An arginine stood out at the binding site of this target, an HTH luxR-type domain-containing protein from Bacillales. It projected from one end of a helical surface rich in leucine and alanine, offering a binder a charge, hydrogen bonds and a long side chain to lean against.

Target sequence: MMPIHADELNVLHQFYSNYGLTQREKEILSLLATYGYTNKEIAENCCISEKTVKIHLANIMNKIGIGSMRKLLALLLQQALLVSRLGANDQVRVASVGMV

Starting minibinder, 83 residues: SAEEVSRRARELEREAKANRTMDPMKAFFIRYYGEDVAESVESGDMGGVTLEEYMADLEALSAFLFRGDEDAARRMIERVLRQ

Predicted complex (target, then binder):
């Protein structure tokens, strides 16, 4: 399955770079943000346990310096909204914009 | 009340999960936000967030989900991140 929004993946990668996330942490965030996978679905996709997924999410929040999923989700939505505005100006490479 | 906020949060969660007209990434964030609010209110572990703040969050995200009101979502996000 192609990513739903290539620009959203690019925004997530820029977001990841600001906080020193590991490759595994980036993969987990991408699955969560792109497909809306549950912890179980992420675990299956990554061949790890649900407990390990939860540990990775906790580590991500620590690296960002936030103590709540509320703030993490707000940050991720903010980035998605920014991409939508920028993407309206440049649609050349985006295969899945608005095309689920 | 806590019960009203929880009910509204779970409604938003269900509607965002079922929505096919909004970009799935945006719908995902709305869904997960509703789930997180419901769990926080039901557990009583709200991290210093008031019920009024949660209701305002839910109203903004509902406007975004059902009416495409991106400005409501952005104002909610800025409020959340400044706390």
């Amino acid at each position: 399955m192609m990513p739903i929004h290539a620009d959203e993946l690019n925004v997530l990668h820029q977001f990841y770079s600001n906080y020193g996330l590991t490759q595994r942490e980036k993969e987990i965030l991408s699955l969560l943000a792109t497909y809306g996978y549950t912890n179980k679905e992420i675990a299956e996709n990554c061949c790890i346990s649900e407990k390990t997924v939860k540990i990775h999410l906790a580590n991500i929040m620590n690296k960002i310096g936030i103590g709540s999923m509320r703030k993490l989700l707000a940050l991720l939505l903010q980035q998605a909204l920014l991409v939508s505005r920028l993407g309206a100006n440049d649609q050349v490479r985006v295969a899945s914009v608005g095309m689920v | 009340s806590a019960e009203e906020v929880s009910r509204r949060a779970r409604e938003l969660e269900r509607e965002a999960k079922a929505n096919r007209t909004m970009d799935p990434m945006k719908a995902f964030f709305i869904r997960y936000y509703g789930e997180d609010v419901a769990e926080s209110v039901e557990s009583g572990d709200m991290g210093g967030v008031t019920l009024e703040e949660y209701m305002a969050d839910l109203e903004a995200l509902s406007a975004f989900l059902f009416r495409g009101d991106e400005d409501a979502a952005r104002r909610m996000i800025e409020r959340v991140l400044r706390q």

All structures, and all judgments of whether binding rose, fell or held, were computed rather than measured.

That arginine, target Arg70, formed a salt bridge with binder Asp57 and hydrogen bonds with binder Tyr33 and Gln83. The binder's helices 2 and 4 covered the adjoining hydrophobic surface, and helix 2 also reached a target loop around Gly36. Each variant was compared with the baseline, the best design up to that point.

## Variant 1: Asp23 and Val80

With Asp23 to Gln and Val80 to Tyr, predicted binding was greatly diminished. The binder could no longer be placed reliably on the target. Asp23, in a loop, had lacked a steady partner, whereas Val80 in helix 4 had nestled among target Arg70, Lys71 and Ala74. Tyrosine may have been too large there, though the edits were not separated.

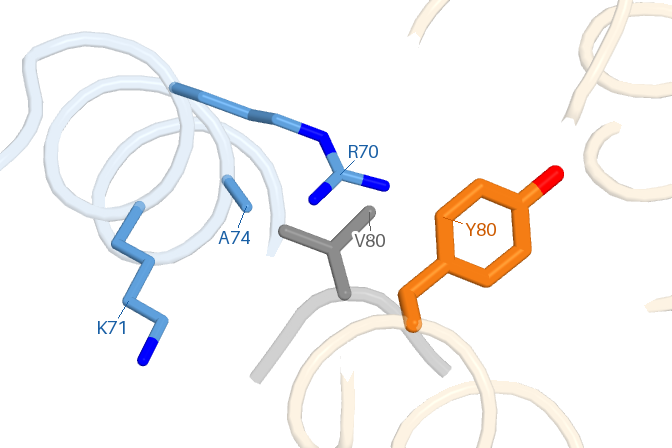
Val80 to Tyr, laid onto the earlier pose beside target Arg70, Lys71 and Ala74, with the old side chain gray, the new one orange and target residues blue. Throughout, dashed lines are the polar contacts of just the one model drawn; the text counts only contacts that most of the models share.

## Variant 2: Gln83

Changing Gln83 to Arg left an about equally good binder in the prediction. This terminal residue gave up its hydrogen bond to target Arg70 and only grazed target Lys71, suggesting that the bond had been worth little.

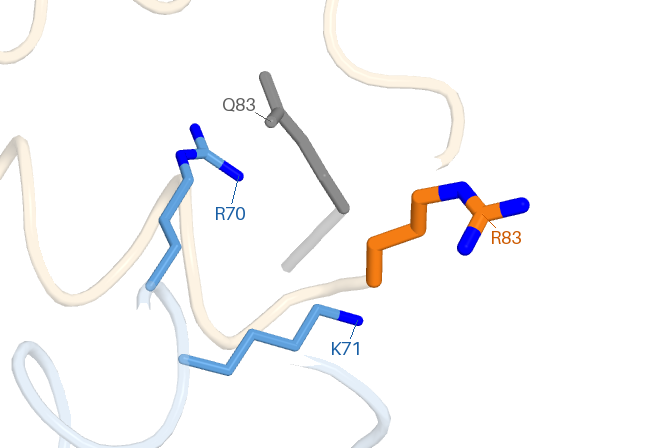
Gln83 to Arg near target Arg70 and Lys71.

## Variant 3: Phe28

Phe28 to Ser yielded a binder expected to grip the target more firmly. The ring, on helix 2, had lain against target Leu32, Ala33 and Gly36. Serine kept only Gly36, while binder Phe29 gained contact with target Leu32. Removing bulk beside the target loop may have let the helix settle better. This became the baseline.

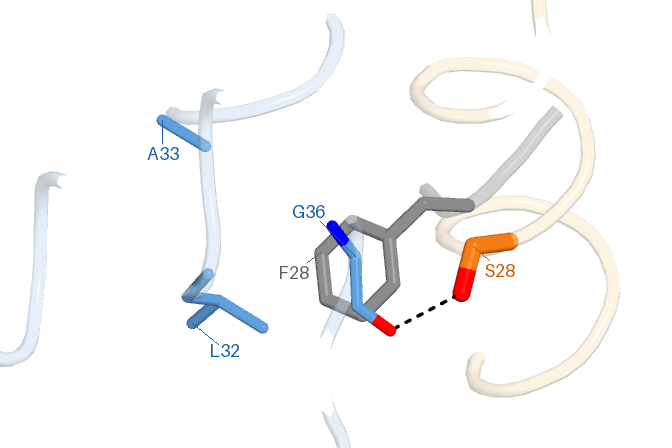
Phe28 to Ser beside target Leu32, Ala33 and Gly36.

## Variant 4: Phe29 and Gln83

When Phe29 to Met and Gln83 to Trp were introduced, the modelled complex was about as tight as before. Methionine, also hydrophobic, covered the same target residues from helix 2: Leu32, Ala33, Leu76 and Leu77. Tryptophan lost the glutamine's hydrogen bonds to target Arg70 and Lys71, again suggesting a tolerant terminus.

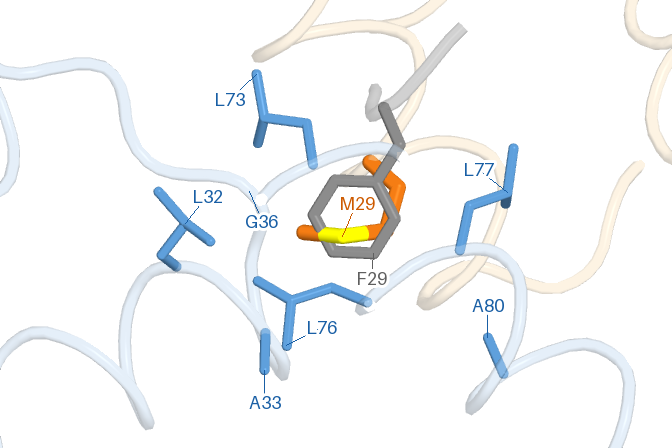
Phe29 to Met among target Leu32, Ala33, Leu76 and Leu77.

## Variant 5: Tyr33

With Tyr33 to Leu, computed binding appeared essentially unaffected. The helix 2 tyrosine had hydrogen-bonded to target Arg70 and rested on it and Leu73, while leucine found no lasting contact. Binder Phe29 now reached target Leu73, which may have compensated.

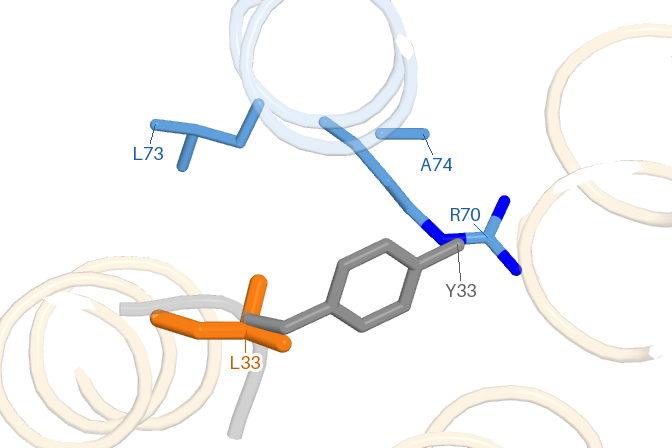
Tyr33 to Leu near target Arg70, Leu73 and Ala74.

## Variant 6: Tyr33 and Leu81

Changing Tyr33 to Phe and Leu81 to Arg left a binder predicted to be weaker. Phenylalanine kept target Leu73 but lost Arg70. On helix 4, the binder's leucine had fitted against target Lys71, Ala74 and Leu75, a patch that arginine merely skimmed. Since position 33 had just tolerated a larger change, the likelier cause was replacing a hydrophobic contact with a positive charge near a lysine.

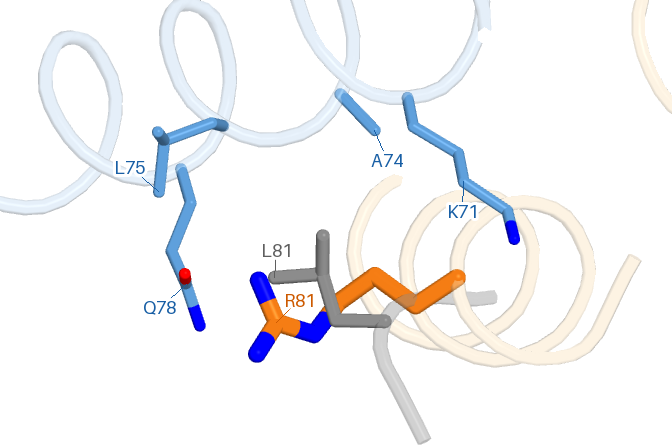
Binder Leu81 to Arg beside target Lys71, Ala74, Leu75 and Gln78.

## Variant 7: Ala73 and Leu81

Ala73 to Trp with Leu81 to Trp, both in helix 4, yielded a looser predicted grip. Binder Trp73 reached target Leu77, but Trp81 retained only target Leu75. The whole binder shifted, and its Lys26 let go of target Leu81 and Ser84. The large rings probably could not fit the original arrangement.

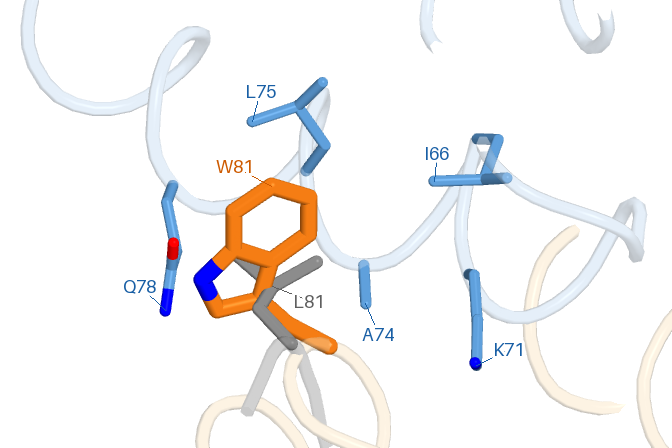
Binder Leu81 to Trp near target Lys71, Ala74, Leu75 and Gln78.

## Variant 8: Lys26

When Lys26 to His was introduced, predicted affinity hardly differed. From helix 2, histidine preserved the contacts with target Ala80 and Leu81 and the hydrogen bond to Ser84. It lost target Leu77 but bonded to the backbone of Ala80, apparently an even trade.

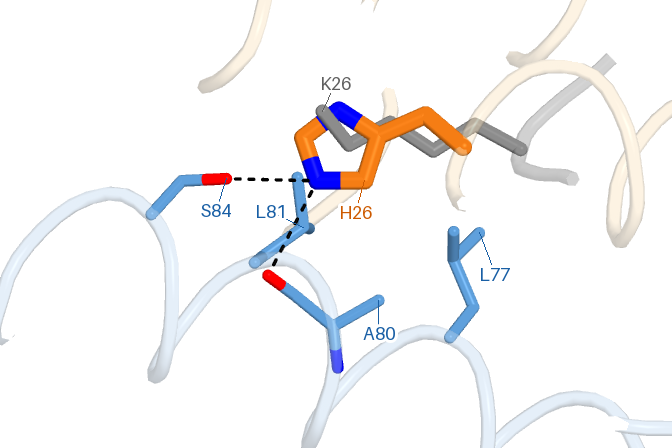
Lys26 to His beside target Leu77, Ala80, Leu81 and Ser84.

## Variant 9: Phe29 and Glu70

In the presence of Phe29 to Ile and Glu70 to Tyr, computed binding fell sharply. Phe29 had occupied the patch around target Leu76 and Leu77, and Glu70, on helix 4, had touched target Leu81. No dependable arrangement of the complex emerged, so contacts could not show which edit was responsible.

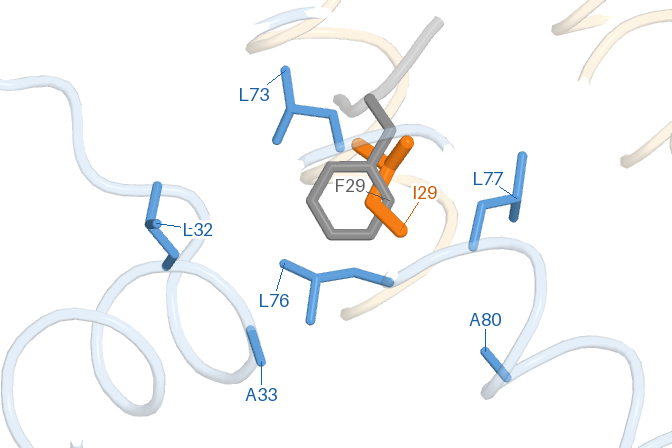
Phe29 to Ile with target Leu32, Ala33, Leu76 and Leu77.

## Variant 10: Lys26 and Tyr54

Changing Lys26 to Thr and Tyr54 to Asp left the binder about as strong in the model. The short threonine lost the hydrogen bond to target Ser84. Asp54, on helix 3, formed a salt bridge with target Arg70, which tyrosine had only brushed. Binder Asp36 also paired with that arginine, but Asp57 and Tyr33 lost their bonds to it, so gains and losses seemed to cancel.

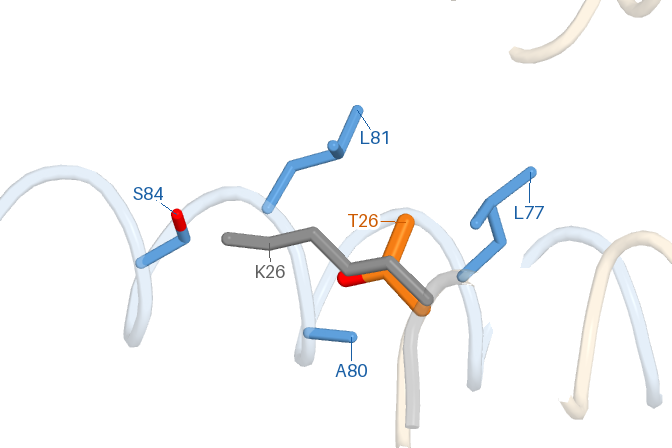
Lys26 to Thr near target Leu77, Ala80, Leu81 and Ser84.

## Variant 11: Arg74

Arg74 to Asp yielded a binder expected to hold on about as firmly as the baseline. The helix 4 edit replaced a like-charge encounter with target Arg85 by a salt bridge, while binder Ile77 lost target Ala74. Water competes for surface charges, which may explain why the new pair brought no clear benefit.

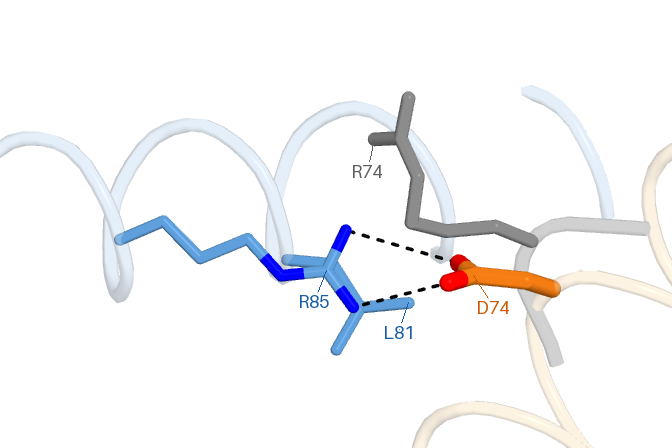
Arg74 to Asp beside target Leu81 and Arg85.

## Variant 12: Phe29 and Glu35

When Phe29 to Ile and Glu35 to Arg were introduced, the predicted complex was far tighter. Isoleucine kept target Leu76 and Leu77 and exchanged Leu32 and Ala33 for Leu73. Farther along helix 2, Arg35 reached target Thr38, where glutamate had made no stable contact. Binder Ser28 also gained a hydrogen bond to the backbone of target Thr34 and contact with Tyr35.

The helix seemed to engage the target loop better, though neither edit could be credited alone. Isoleucine's presence here also cast suspicion on Glu70 to Tyr in variant 9. Both new edits joined the baseline.

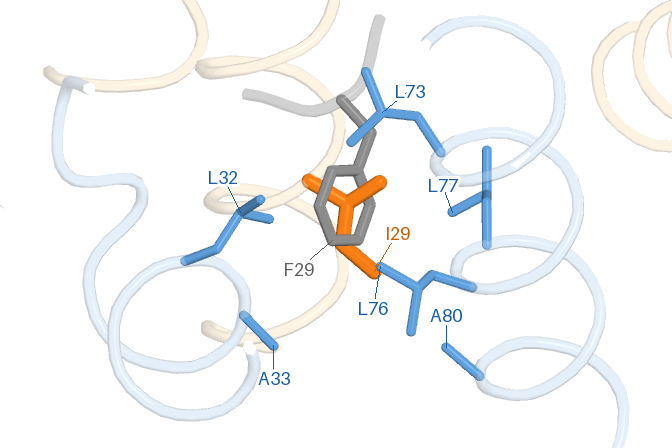
Phe29 to Ile among target Leu32, Ala33, Leu73, Leu76 and Leu77.

## Variant 13: Met25 and Arg79

With Met25 to Gly and Arg79 to Lys, modelled binding appeared greatly reduced. Methionine had spanned target Glu8, Val11, Ala33 and Ala80. Glycine made only glancing contacts, and binder Ser28 lost its hydrogen bond. The conservative helix 4 edit merely withdrew a positive charge from near target Arg70, so glycine, which removed a hydrophobic anchor and could loosen helix 2, was the likelier cause.

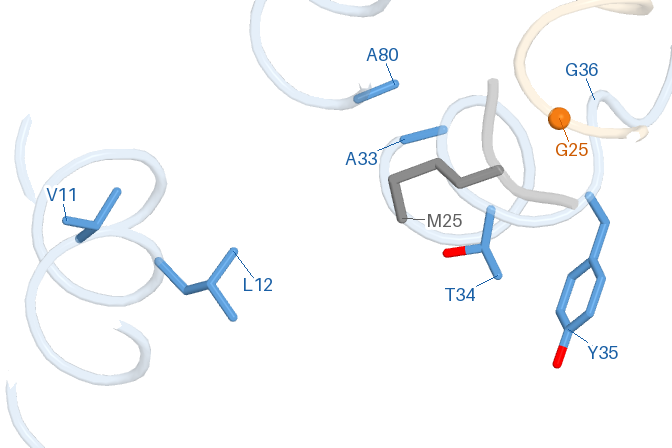
Met25 to Gly near target Val11, Ala33, Thr34 and Ala80.

## Variant 14: Tyr32 and Asp36

Changing Tyr32 to Ala and Asp36 to Asn, both in helix 2, left a stronger predicted binder. Tyrosine had touched target Leu32, Tyr37, Met69 and Leu73 and hydrogen-bonded to Asn39; alanine kept only Leu73. Neutral Asn36 settled against that same leucine, which aspartate had scarcely reached. Binder Pro24 and Met25 gained target Met2 and Ile4, respectively. Less bulk and less charge may together have suited this hydrophobic surface, and both edits were carried forward.

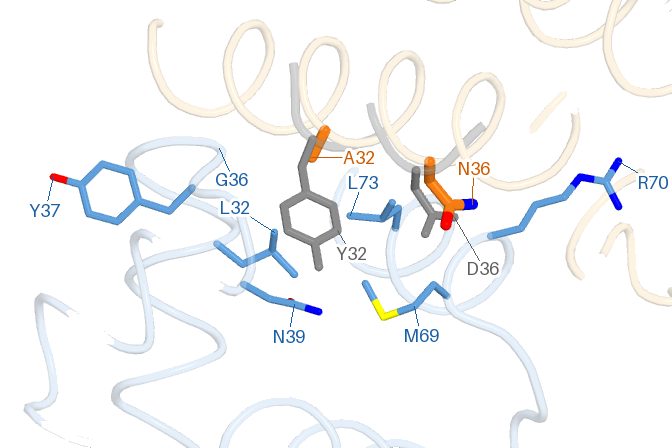
Tyr32 to Ala and Asp36 to Asn near target Leu32, Tyr37, Asn39, Met69 and Leu73.

## Variant 15: Arg20 and Tyr33

Arg20 to Phe with Tyr33 to Leu yielded a less firm computed grip. Loop position 20 lost its faint contact with target Met1, and Leu33 kept target Leu73 without engaging Arg70. Tyr33 to Leu had been neutral earlier, so either Phe20 was costly or tyrosine mattered more in the remodelled helix.

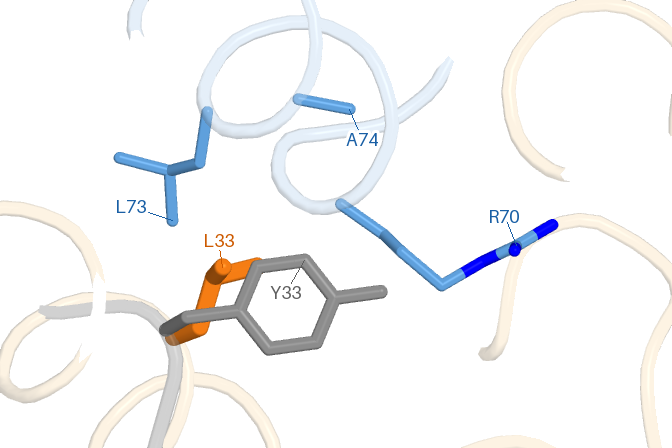
Tyr33 to Leu beside target Arg70, Leu73 and Ala74.

## Variant 16: Val80 and Gln83

When Val80 to Trp and Gln83 to Trp were introduced, the modelled complex was much weaker. Trp80 retained target Arg70 but lost Lys71 and Ala74, while Trp83 lost the terminus's slight touch on target Lys71. Trp83 had been tolerated in variant 4, which pointed to excess bulk at position 80.

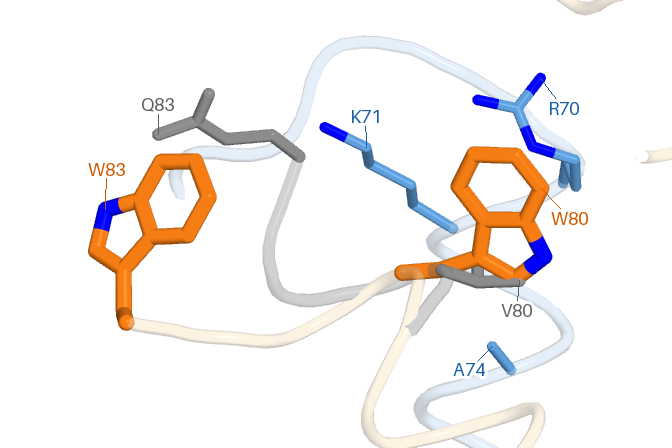
Val80 to Trp and Gln83 to Trp near target Arg70, Lys71 and Ala74.

## Variant 17: Tyr33 and Phe64

In the presence of Tyr33 to Phe and Phe64 to Tyr, predicted binding dropped steeply. Phe33 lay against target Arg70, Leu73 and Ala74 but lacked the hydroxyl that had bonded to the arginine. On helix 3, Tyr64 lost the phenylalanine's contact with target Leu81, perhaps because a hydroxyl suited that nonpolar spot poorly. Either edit could have contributed.

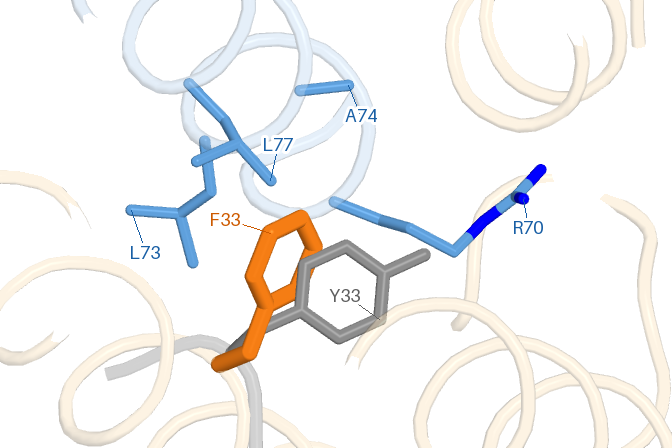
Tyr33 to Phe beside target Arg70, Leu73, Ala74 and Leu77.

## Variant 18: Lys26 and Ser28

Changing Lys26 to Tyr and Ser28 to Ala left a binder expected to be weaker. Both positions kept close contact with the target, but the first lost its hydrogen bond to target Ser84 and the second its bond to the backbone of target Thr34. New polar links from binder Arg31 to target Gly36 and Glu41 apparently did not compensate.

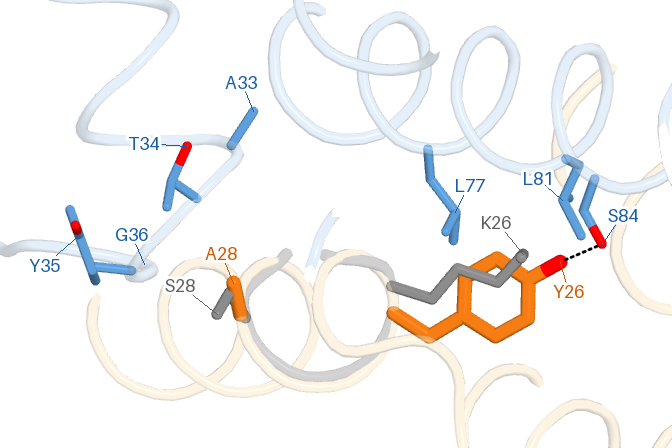
Lys26 to Tyr and Ser28 to Ala near target Thr34, Tyr35, Leu77, Leu81 and Ser84.

## Variant 19: Ala32 and Val80

Ala32 to Gly with Val80 to Ser yielded a binder predicted to grip less firmly. Glycine hardly reached target Leu73, and serine only brushed target Arg70, Lys71 and Ala74, where valine had sat snugly. Both edits removed nonpolar surface, a plausible reason for the loss.

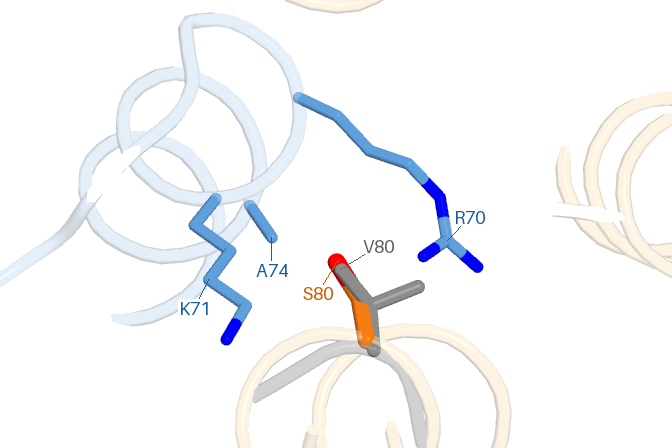
Val80 to Ser beside target Arg70, Lys71 and Ala74.

## The best design

Variant 14 ranked best overall, with predicted binding far better than the start. It carried Phe28 to Ser, Phe29 to Ile, Tyr32 to Ala, Glu35 to Arg and Asp36 to Asn, all in helix 2.

Final sequence: SAEEVSRRARELEREAKANRTMDPMKASIIRAYGRNVAESVESGDMGGVTLEEYMADLEALSAFLFRGDEDAARRMIERVLRQ

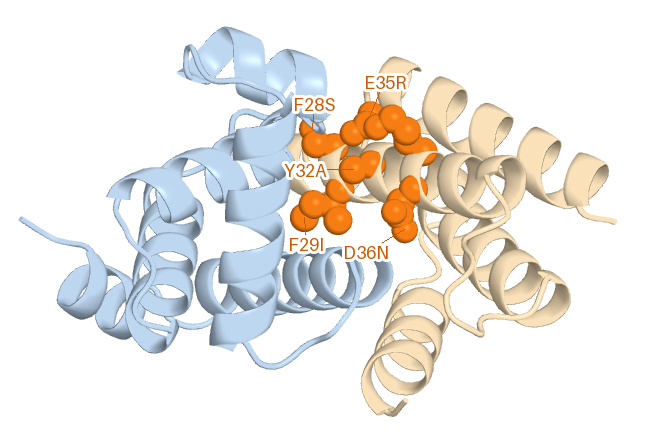
The final complex, with the target pale blue, the binder pale orange and side chains differing from the start as orange spheres.

## What this target wanted

Along the binder's helix 2, the predictions favored a close fit over large aromatic rings at positions 28 and 32. The preferred combination placed hydrophobic Met25 against target Ile4, Leu12 and Ala80, Ile29 against target Leu76 and Leu77, and small Ala32 and neutral Asn36 against target Leu73. Small, polar Ser28 and long Arg35 hydrogen-bonded to the target backbone from Thr34 to Tyr37. Binder position 26 accepted lysine or histidine, and tyrosine remained the safest choice at 33, despite being replaceable earlier.

Elsewhere, the predictions favored keeping binder Phe64 and Glu70 against target Leu81, and medium aliphatic side chains at binder positions 80 and 81 around target Ala74. Extra salt bridges and changes at the terminus offered little. The things to avoid, inferred from paired edits, were glycine at binder positions 25 and 32, and bulky aromatic, polar or charged replacements for binder Val80 and Leu81.